Designing a nanobody against a RidA family protein

The target is a RidA family protein from Alphaproteobacteria.

Target sequence: MPDDERVKALFTEWGFSDAVVTGDTVYLSGVVAALRPGETDLKLAYTRAMDRLGIILGRAGVTWDDVVEMTTYHTDIPGQMPTFKEVKHLYVKAPFPAWTAIGITRLVPDNGITEIKLVAKLPKKKDGSGTP

Starting nanobody sequence: EVQLVESGGGLVQAGGFLRLSCELRGSTLSYYPVAWFRQAPGKEREFVAGMDYLTYYAEFVKGRFTISRDNAKSTVYLQMSSLKPEDTAIYFCARIFPMTDVENEGDAEYWGRGTQVTVSS

In silico complex, binder last:
């Protein structure tokens, strides 16, 4: 379904899209995993974020198997990485994307624990029928 | 300046219905996640309904409420039916920071002032 010239969802006040398709490449904006008020279980925050990424991937015409690069930004790598890896294994399967994980001071949302950015490739040759 | 303006609250008998509206002024609603929260006297504010690519409802809603939006009018709606006295609360709408959790009030960018809903038995 993705259209190379079309933006999937626009966030005009902040000035970005949920995903951008150009050529055969899909660039997703980062999704922030965040704890809800009173919540302490990181697995819940990560599962919600990964599910949201799955929705955006699907809207762009790709799946987790099409992801070629993952970058993750963590507010507390020692405290968060074990749980993040556990949840990630439920979505990301072999062959694995390239992955970079970096520690940061904070994310835009106050309750954010990790931001996850993906790059995916459209499956071999999108149908070029030209049907509108 | 960006403002969310709720309307449509009021006093209603149990079993009745109300339609709440929330207009975003000073900006565009676009594809931003939006949500309704409520706060009863003496209780903490709680999620009621929200939407981004999908719709989400708190368990206590049980199919009685429907969230919708009209991006052309920059307006979010909460259609409430089968109202119960326990639904009595101030209802707030919020626009949520994109690419986060729509149910998480901690991610709200803007809040309305709220509209009172009172359900009499």
């Amino acid at each position: 379904m993705p259209d190379d010239e079309r933006v999937k969802a626009l966030f005009t006040e902040w000035g970005f899209s949920d995903a951008v398709v150009t050529g055969d490449t899909v660039y997703l904006s980062g999704v922030v995993a965040a704890l809800r008020p009173g919540e302490t279980d990181l697995k819940l925050a990560y599962t919600r974020a990964m599910d949201r990424l799955g929705i955006i991937l699907g809207r762009a015409g790709v799946t987790w198997d099409d992801v070629v690069e993952m970058t993750t930004y963590h507010t507390d790598i020692p405290g968060q990485m074990p749980t993040f890896k556990e949840v990630k294994h439920l979505y990301v399967k072999a062959p694995f994307p390239a992955w970079t994980a970096i520690g940061i001071t904070r994310l835009v949302p106050d309750n954010g624990i990790t931001e996850i950015k993906l790059v995916a490739k459209l499956p071999k040759k999108k149908d070029g029928s030209g049907t509108p | 300046e960006v403002q969310l303006v709720e309307s449509g609250g009021g006093l209603v008998q149990a079993g009745g219905f109300l339609r709440l509206s929330c207009e975003l002024r000073g900006s565009t609603l676009s594809y931003y996640p939006v949500a309704w929260f409520r706060q009863a006297p003496g209780k903490e504010r709680e999620f009621v309904a929200g939407m981004d690519y999908l719709t989400y409802y708190a368990e206590f809603v049980k199919g009685r409420f429907t969230i919708s939006r009209d991006n052309a009018k920059s307006t979010v709606y909460l259609q409430m039916s089968s109202l119960k006295p326990e639904d009595t609360a101030i209802y707030f709408c919020a626009r949520i920071f994109p690419m986060t959790d729509v149910e998480n009030e901690g991610d709200a960018e803007y809040w309305g002032r709220g509209t009172q809903v009172t359900v009499s038995s």

The structures and binding effects described here, however plausible, are computed predictions rather than measurements.

With Y32L and N104V, how does the binder compare with the starting design, the first baseline? It is predicted to bind worse. Binder Y32 rests against target F11, E13 and W14 and hydrogen-bonds to the backbone of the latter two; leucine, with no hydroxyl, keeps only F11. Binder V104 trades a hydrogen bond to the target's L35 backbone and packing on R36 for contact with N111. Either loss could be responsible.

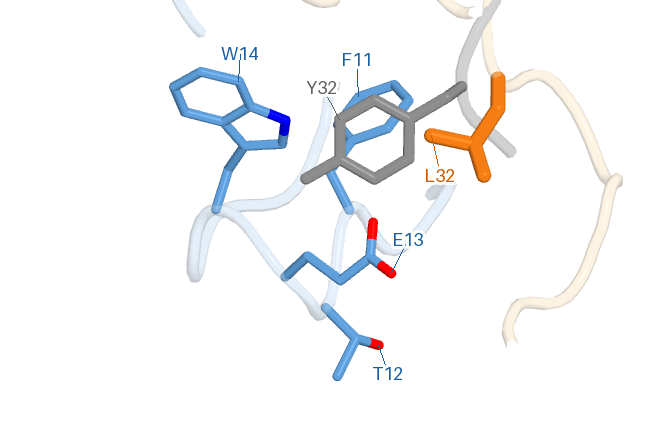
Y32L beside target F11, T12, E13 and W14, with the old side chain gray, the new one orange and target residues blue. In every panel, a dashed line is a polar contact in that particular model; a bond that most other predictions lack is treated as absent in the text.

Are D52E and G106S an upgrade over the baseline? Yes, a predicted upgrade, and both are carried forward. The longer binder E52 keeps the salt bridge to target R52 and also lies against it. Binder S106 settles against target N111, which glycine only grazed, and binder D107 gains a hydrogen bond there. The credit cannot be divided between the mutations.

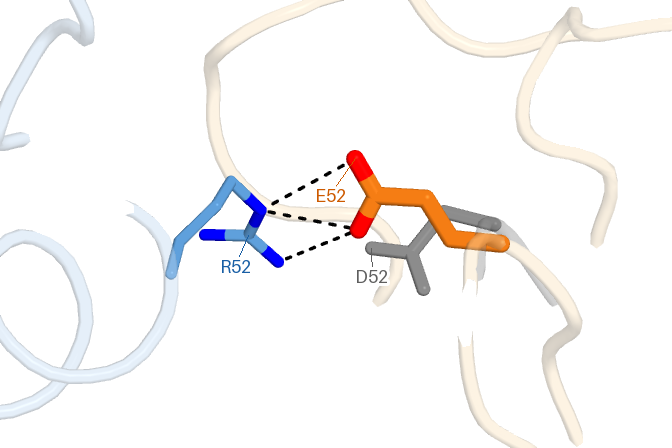
D52E beside target R52.

What do M99Q and N104D do to affinity? They lower predicted affinity sharply. Binder M99 fills a largely nonpolar pocket lined by target F11, F16, D18, S29, G30, V31 and I56. Polar glutamine keeps the backbone hydrogen bond to target V32 but packs against only F11, F16 and V31. Binder D104 leaves target L35 and R36 for P37 and N111, which may add to the cost.

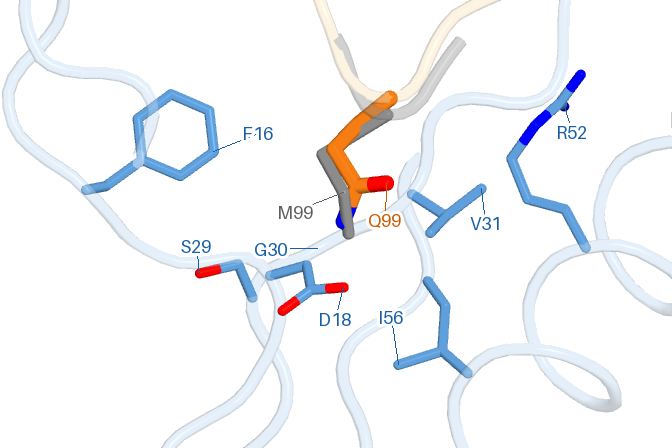
M99Q among target F16, D18, S29, G30, V31 and I56.

Is S27D with E52S a favorable change? No, it is predicted to be highly unfavorable. In the baseline, binder S27 only brushes target E13, while binder E52 pairs with target R52. Serine cannot form that salt bridge, and aspartate might repel E13. These remain guesses, because the candidate cannot be placed reliably on the target.

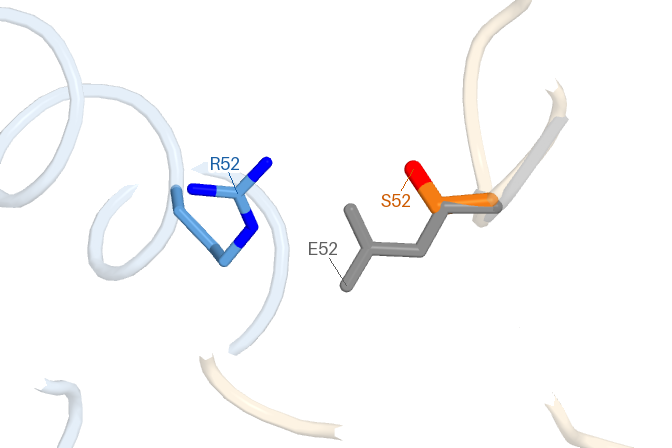
E52S laid onto the baseline's pose, beside target R52.

Does E103Q damage binding? It doesn't; predicted binding improves, and the mutation joins the baseline. Binder Q103 still lies against target R36, with a hydrogen bond replacing the salt bridge, and binder T100 gains contact with target P109. Since binder D101 already pairs with R36, a neutral partner may suit that arginine better than another acid.

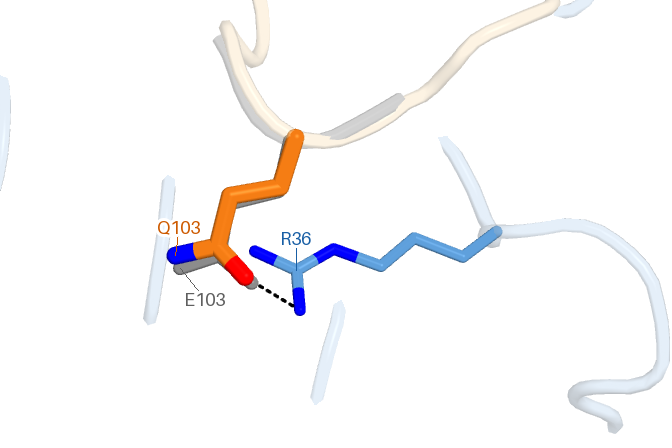
E103Q beside target R36.

Is binding stronger or weaker with E52F and F97Y? Much weaker, by prediction, and no dependable structure emerges to show why. Phenylalanine at binder position 52 removes the charge facing target R52. Tyrosine adds a hydroxyl where binder F97 meets the mostly nonpolar target W14, V108 and P109. Either could be at fault.

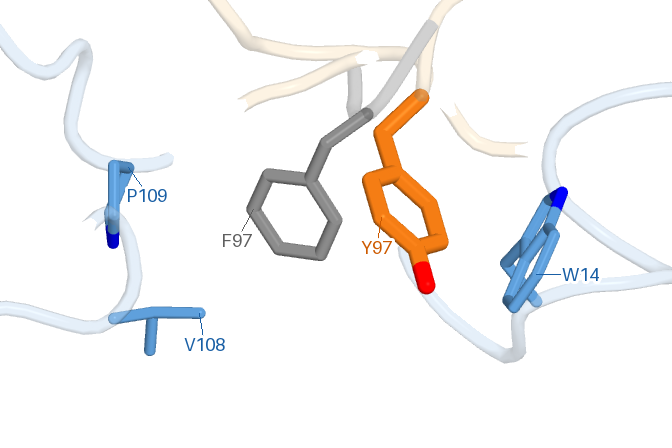
F97Y beside target W14, V108 and P109.

How does M99N alone compare with the baseline? It is predicted to bind worse. Binder N99 keeps target V31 and the V32 backbone bond, and even adds a hydrogen bond to the G30 backbone. It loses the rest of the pocket, however, including target F11, F16 and I56. The new polar bond apparently cannot replace the packing of methionine's long, flexible side chain.

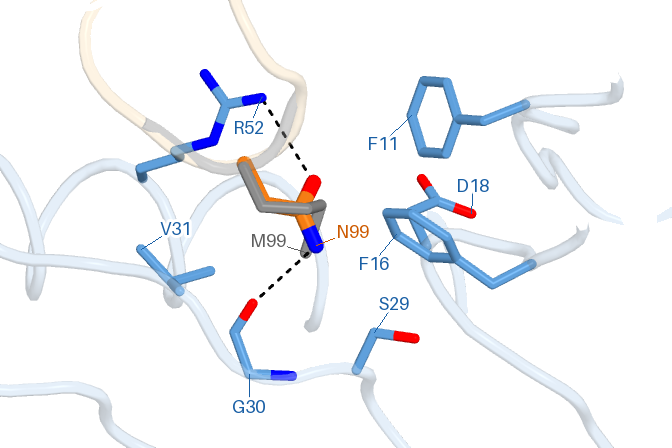
M99N among target F11, F16, D18, S29, G30 and V31.

Is the candidate carrying T100Y and Q103L an upgrade? No, it is a large predicted downgrade. Its placement is uncertain, so only the old contacts offer clues. Binder T100 sits against target P109 with its backbone bonded to target R52, and tyrosine may be too bulky there. Leucine at binder position 103 cannot make glutamine's hydrogen bond to target R36.

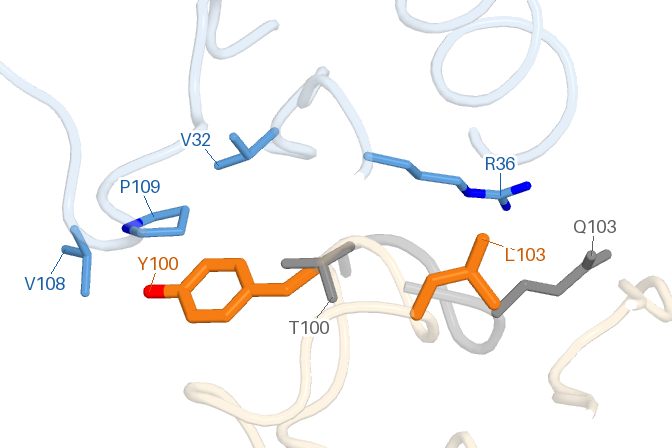
T100Y and Q103L with target V32, R36, V108 and P109.

What does P98L do to affinity? It lowers predicted affinity greatly, leaving no trustworthy bound arrangement. Binder P98 nestles against target F11 and F16, directly before M99 in the CDR3 loop. Leucine is also nonpolar, so what is missing is probably proline's compact shape or its restraint on the backbone.

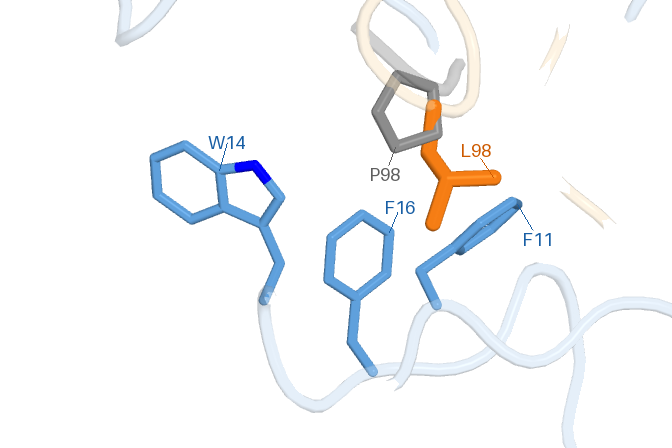
P98L laid onto the baseline's pose, beside target F11, W14 and F16.

Are L54N and Y110R favorable for binding? No, the prediction is unfavorable. Binder L54 makes a hydrophobic contact with target I55, which asparagine hardly reaches. Binder Y110 leans on target E13 and hydrogen-bonds to it, whereas arginine finds no lasting contact despite its opposite charge. Both losses may matter.

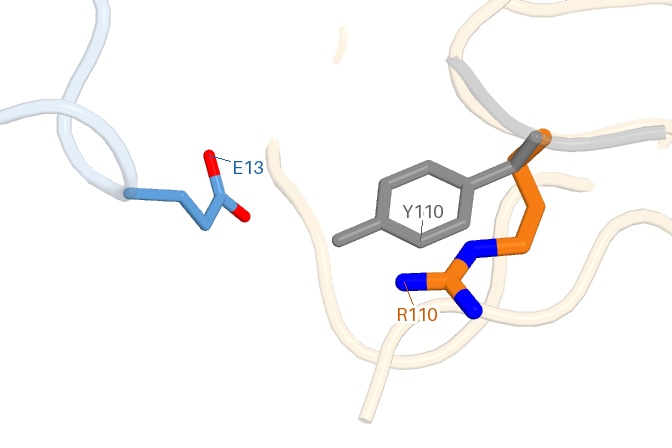
Y110R beside target E13.

Do Y53F and Y110G damage binding? They do; predicted binding suffers badly. Binder Y53 hydrogen-bonds to target D18 and lies against D18, I55, I56 and R59. Phenylalanine retains only R59, suggesting that the hydroxyl holds the ring in place. Glycine at binder position 110 also gives up target E13, so the hydroxyl cannot take all the blame.

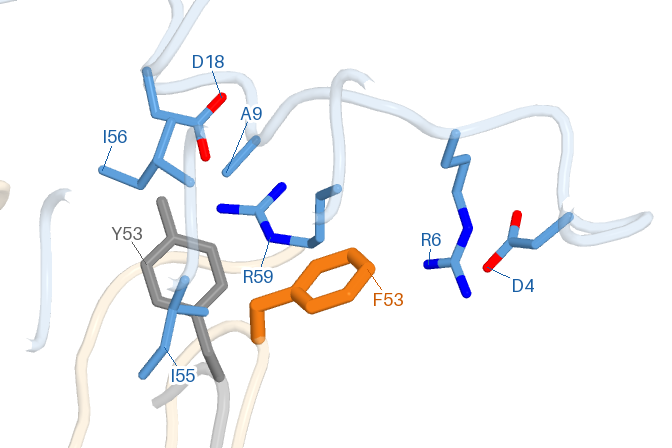
Y53F among target A9, D18, I55, I56 and R59.

Which word fits binding with Y31F and M99G, stronger or weaker? Weaker, as modelled. Binder F31 stays on target A9, L10 and F11 but loses K8. Binder G99 keeps the backbone bond to target V32 and leaves the pocket empty. Given the result for M99N, that vacancy is the likelier cause.

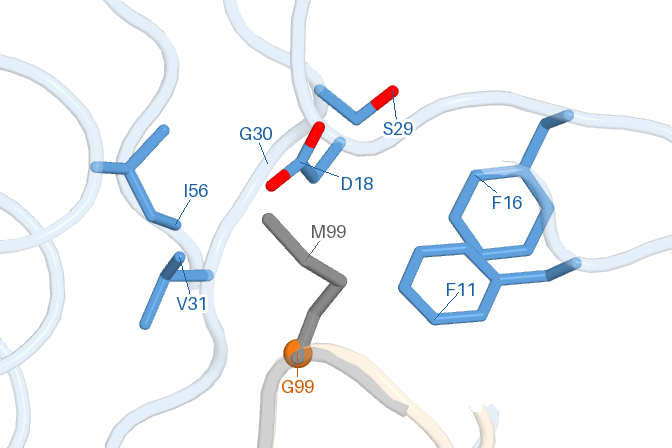
M99G among target F11, F16, D18, V31 and I56.

Following T100M, how does the binder compare with the baseline? It is predicted to bind far worse. Binder M100 keeps the backbone bond to target R52 and the contact with P109, and adds V108, so its own contacts do not explain the drop. Meanwhile binder F97 loses target V108 and P109, and binder Y53 no longer lies against target D18. The longer side chain may crowd its neighbors out of position.

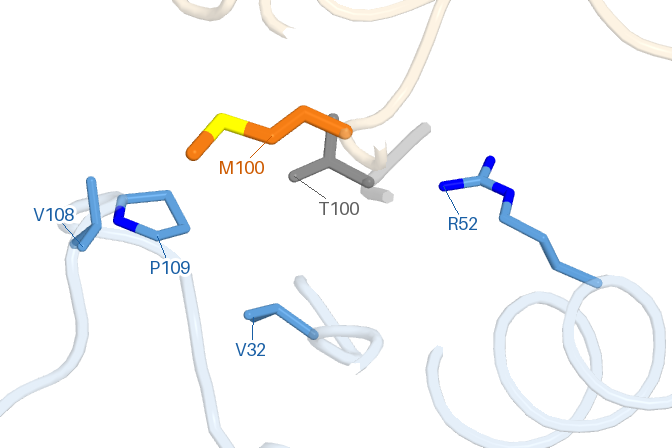
T100M among target V32, R52, V108 and P109.

Are Y31N and D107F an upgrade? Yes, they are a predicted upgrade, and both mutations are kept. Binder N31, in CDR1, gives up much of tyrosine's packing but holds target A9 and hydrogen-bonds to the L10 backbone through both its side chain and its own backbone. Binder F107, in CDR3, exchanges a hydrogen bond to target N111 for packing across V32, A34, P109 and N111. Covering that mostly nonpolar patch plausibly helps, though neither mutation is tested alone.

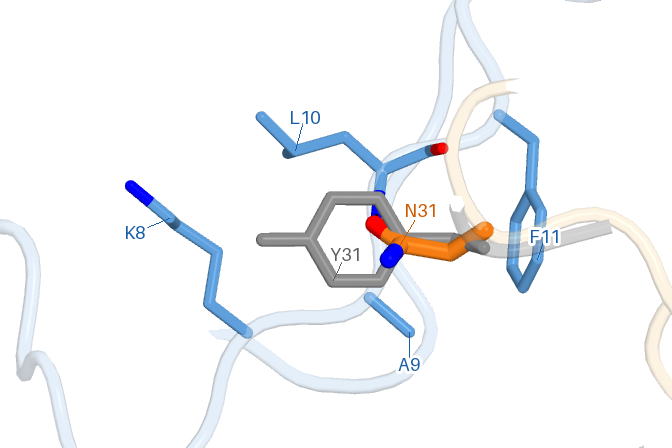
Y31N beside target K8, A9, L10 and F11.

What do Y32K and M99L do to affinity? They lower predicted affinity steeply. Binder K32 gains a salt bridge to target E13 but forfeits tyrosine's packing against F11 and W14 and its hydrogen bonds to the target backbone. The grip of binder N31 loosens too, and binder Y110 loses its hydrogen bond to E13. Binder L99 occupies most of the pocket, missing target G30 and I56. The disturbance around position 32 may be the larger cost, but the two effects cannot be separated.

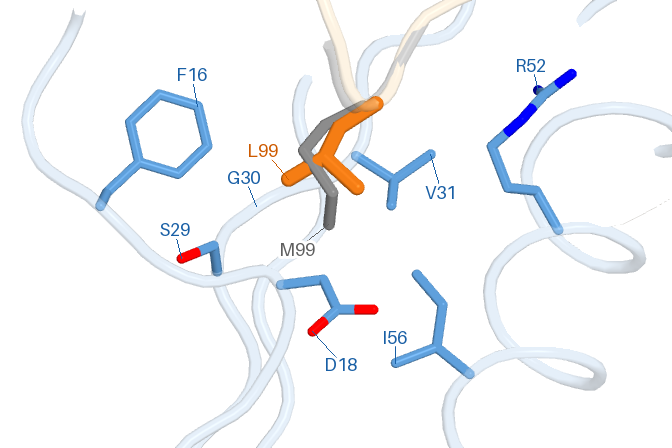
M99L among target F16, D18, S29, G30, V31 and I56.

Is S30H with T100L a favorable change? No, it is computed to be very unfavorable. Binder S30 only skims target L10, F11 and T12, and histidine makes no stable contact. Binder L100 touches target V32 and P109 but lacks threonine's backbone bond to target R52. Binder F97 again loses P109, and binder N31 and Y32 each lose a hydrogen bond. The resemblance to T100M points to excess bulk at position 100, although histidine may contribute.

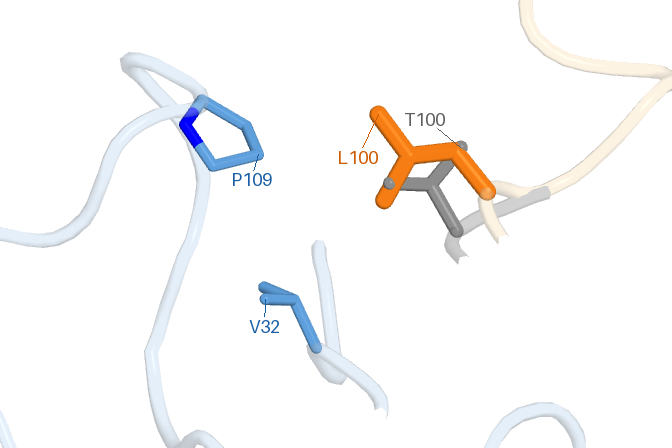
T100L beside target V32 and P109.

Does D101E damage binding? It does; predicted binding suffers. Binder D101 forms salt bridges with target R36, R48 and R52. Glutamate lies against R36 and R48 and still pairs with them, but loses R52. Binder Q103 also comes away from R36, and binder E52 loses its packing against R52. The charge is unchanged, so the extra length probably fits this arginine cluster less well.

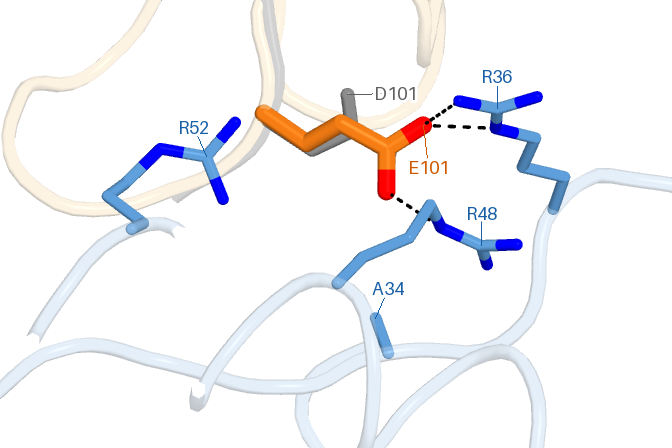
D101E among target A34, R36, R48 and R52.

Is binding stronger or weaker with F97Q? Neither; it is predicted to be about equal, and the baseline stays as it is. Binder Q97 keeps target W14 and P109 while losing V108, and binder P98 gains contact with W14. Binder N31, T100 and S106 give up some contact, with little apparent net cost. An aromatic ring seems dispensable here, provided the side chain still reaches the same surface.

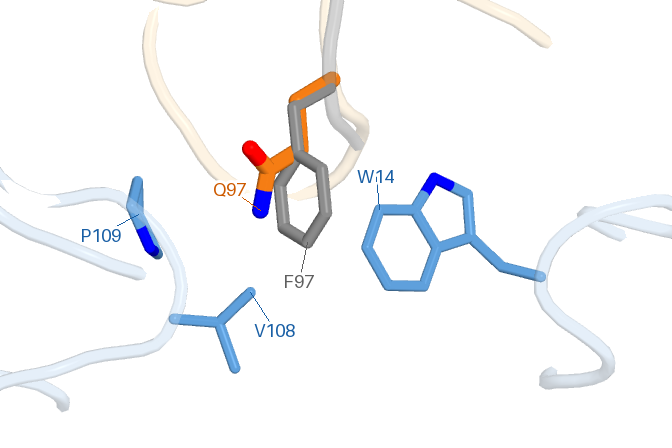
F97Q beside target W14, V108 and P109.

The best design overall carries Y31N, D52E, E103Q, G106S and D107F. It is predicted to bind far better than the starting design, and its interface is modelled with confidence.

Final nanobody sequence: EVQLVESGGGLVQAGGFLRLSCELRGSTLSNYPVAWFRQAPGKEREFVAGMEYLTYYAEFVKGRFTISRDNAKSTVYLQMSSLKPEDTAIYFCARIFPMTDVQNESFAEYWGRGTQVTVSS

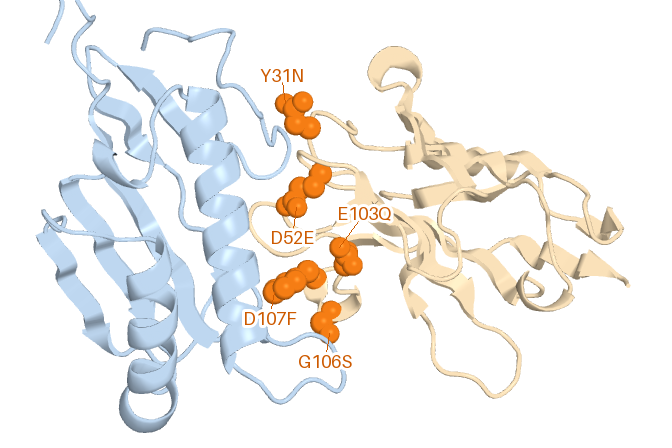
The whole final complex, with the target pale blue, the binder pale orange and the side chains that differ from the start as orange spheres.

The predictions favor a binder whose CDR3 fills the pocket around target F11, F16, V31 and I56 with methionine at position 99, flanked by proline at 98 and a small threonine at 100. Toward target R36, R48 and R52, they favor a short aspartate at binder position 101, a neutral glutamine at 103 and an acid at 52, where glutamate does well in company with S106. Binder tyrosines at 32, 53 and 110 combine packing with hydrogen bonds around target E13, W14 and D18, and every candidate replacing one fares worse, though always with a second mutation present. Binder N31 and F107 are favored as a pair, one bonding to the target's L10 backbone and the other covering the patch at target V32, A34 and P109. Binder position 97 accepts glutamine as well as phenylalanine.

The same predictions argue against larger side chains at binder position 100, short or polar ones at 99, leucine in place of P98, a longer acid at 101 and, less certainly, removing the acid at 52. They give little support to trading a tyrosine for a positive charge simply because target E13 is near.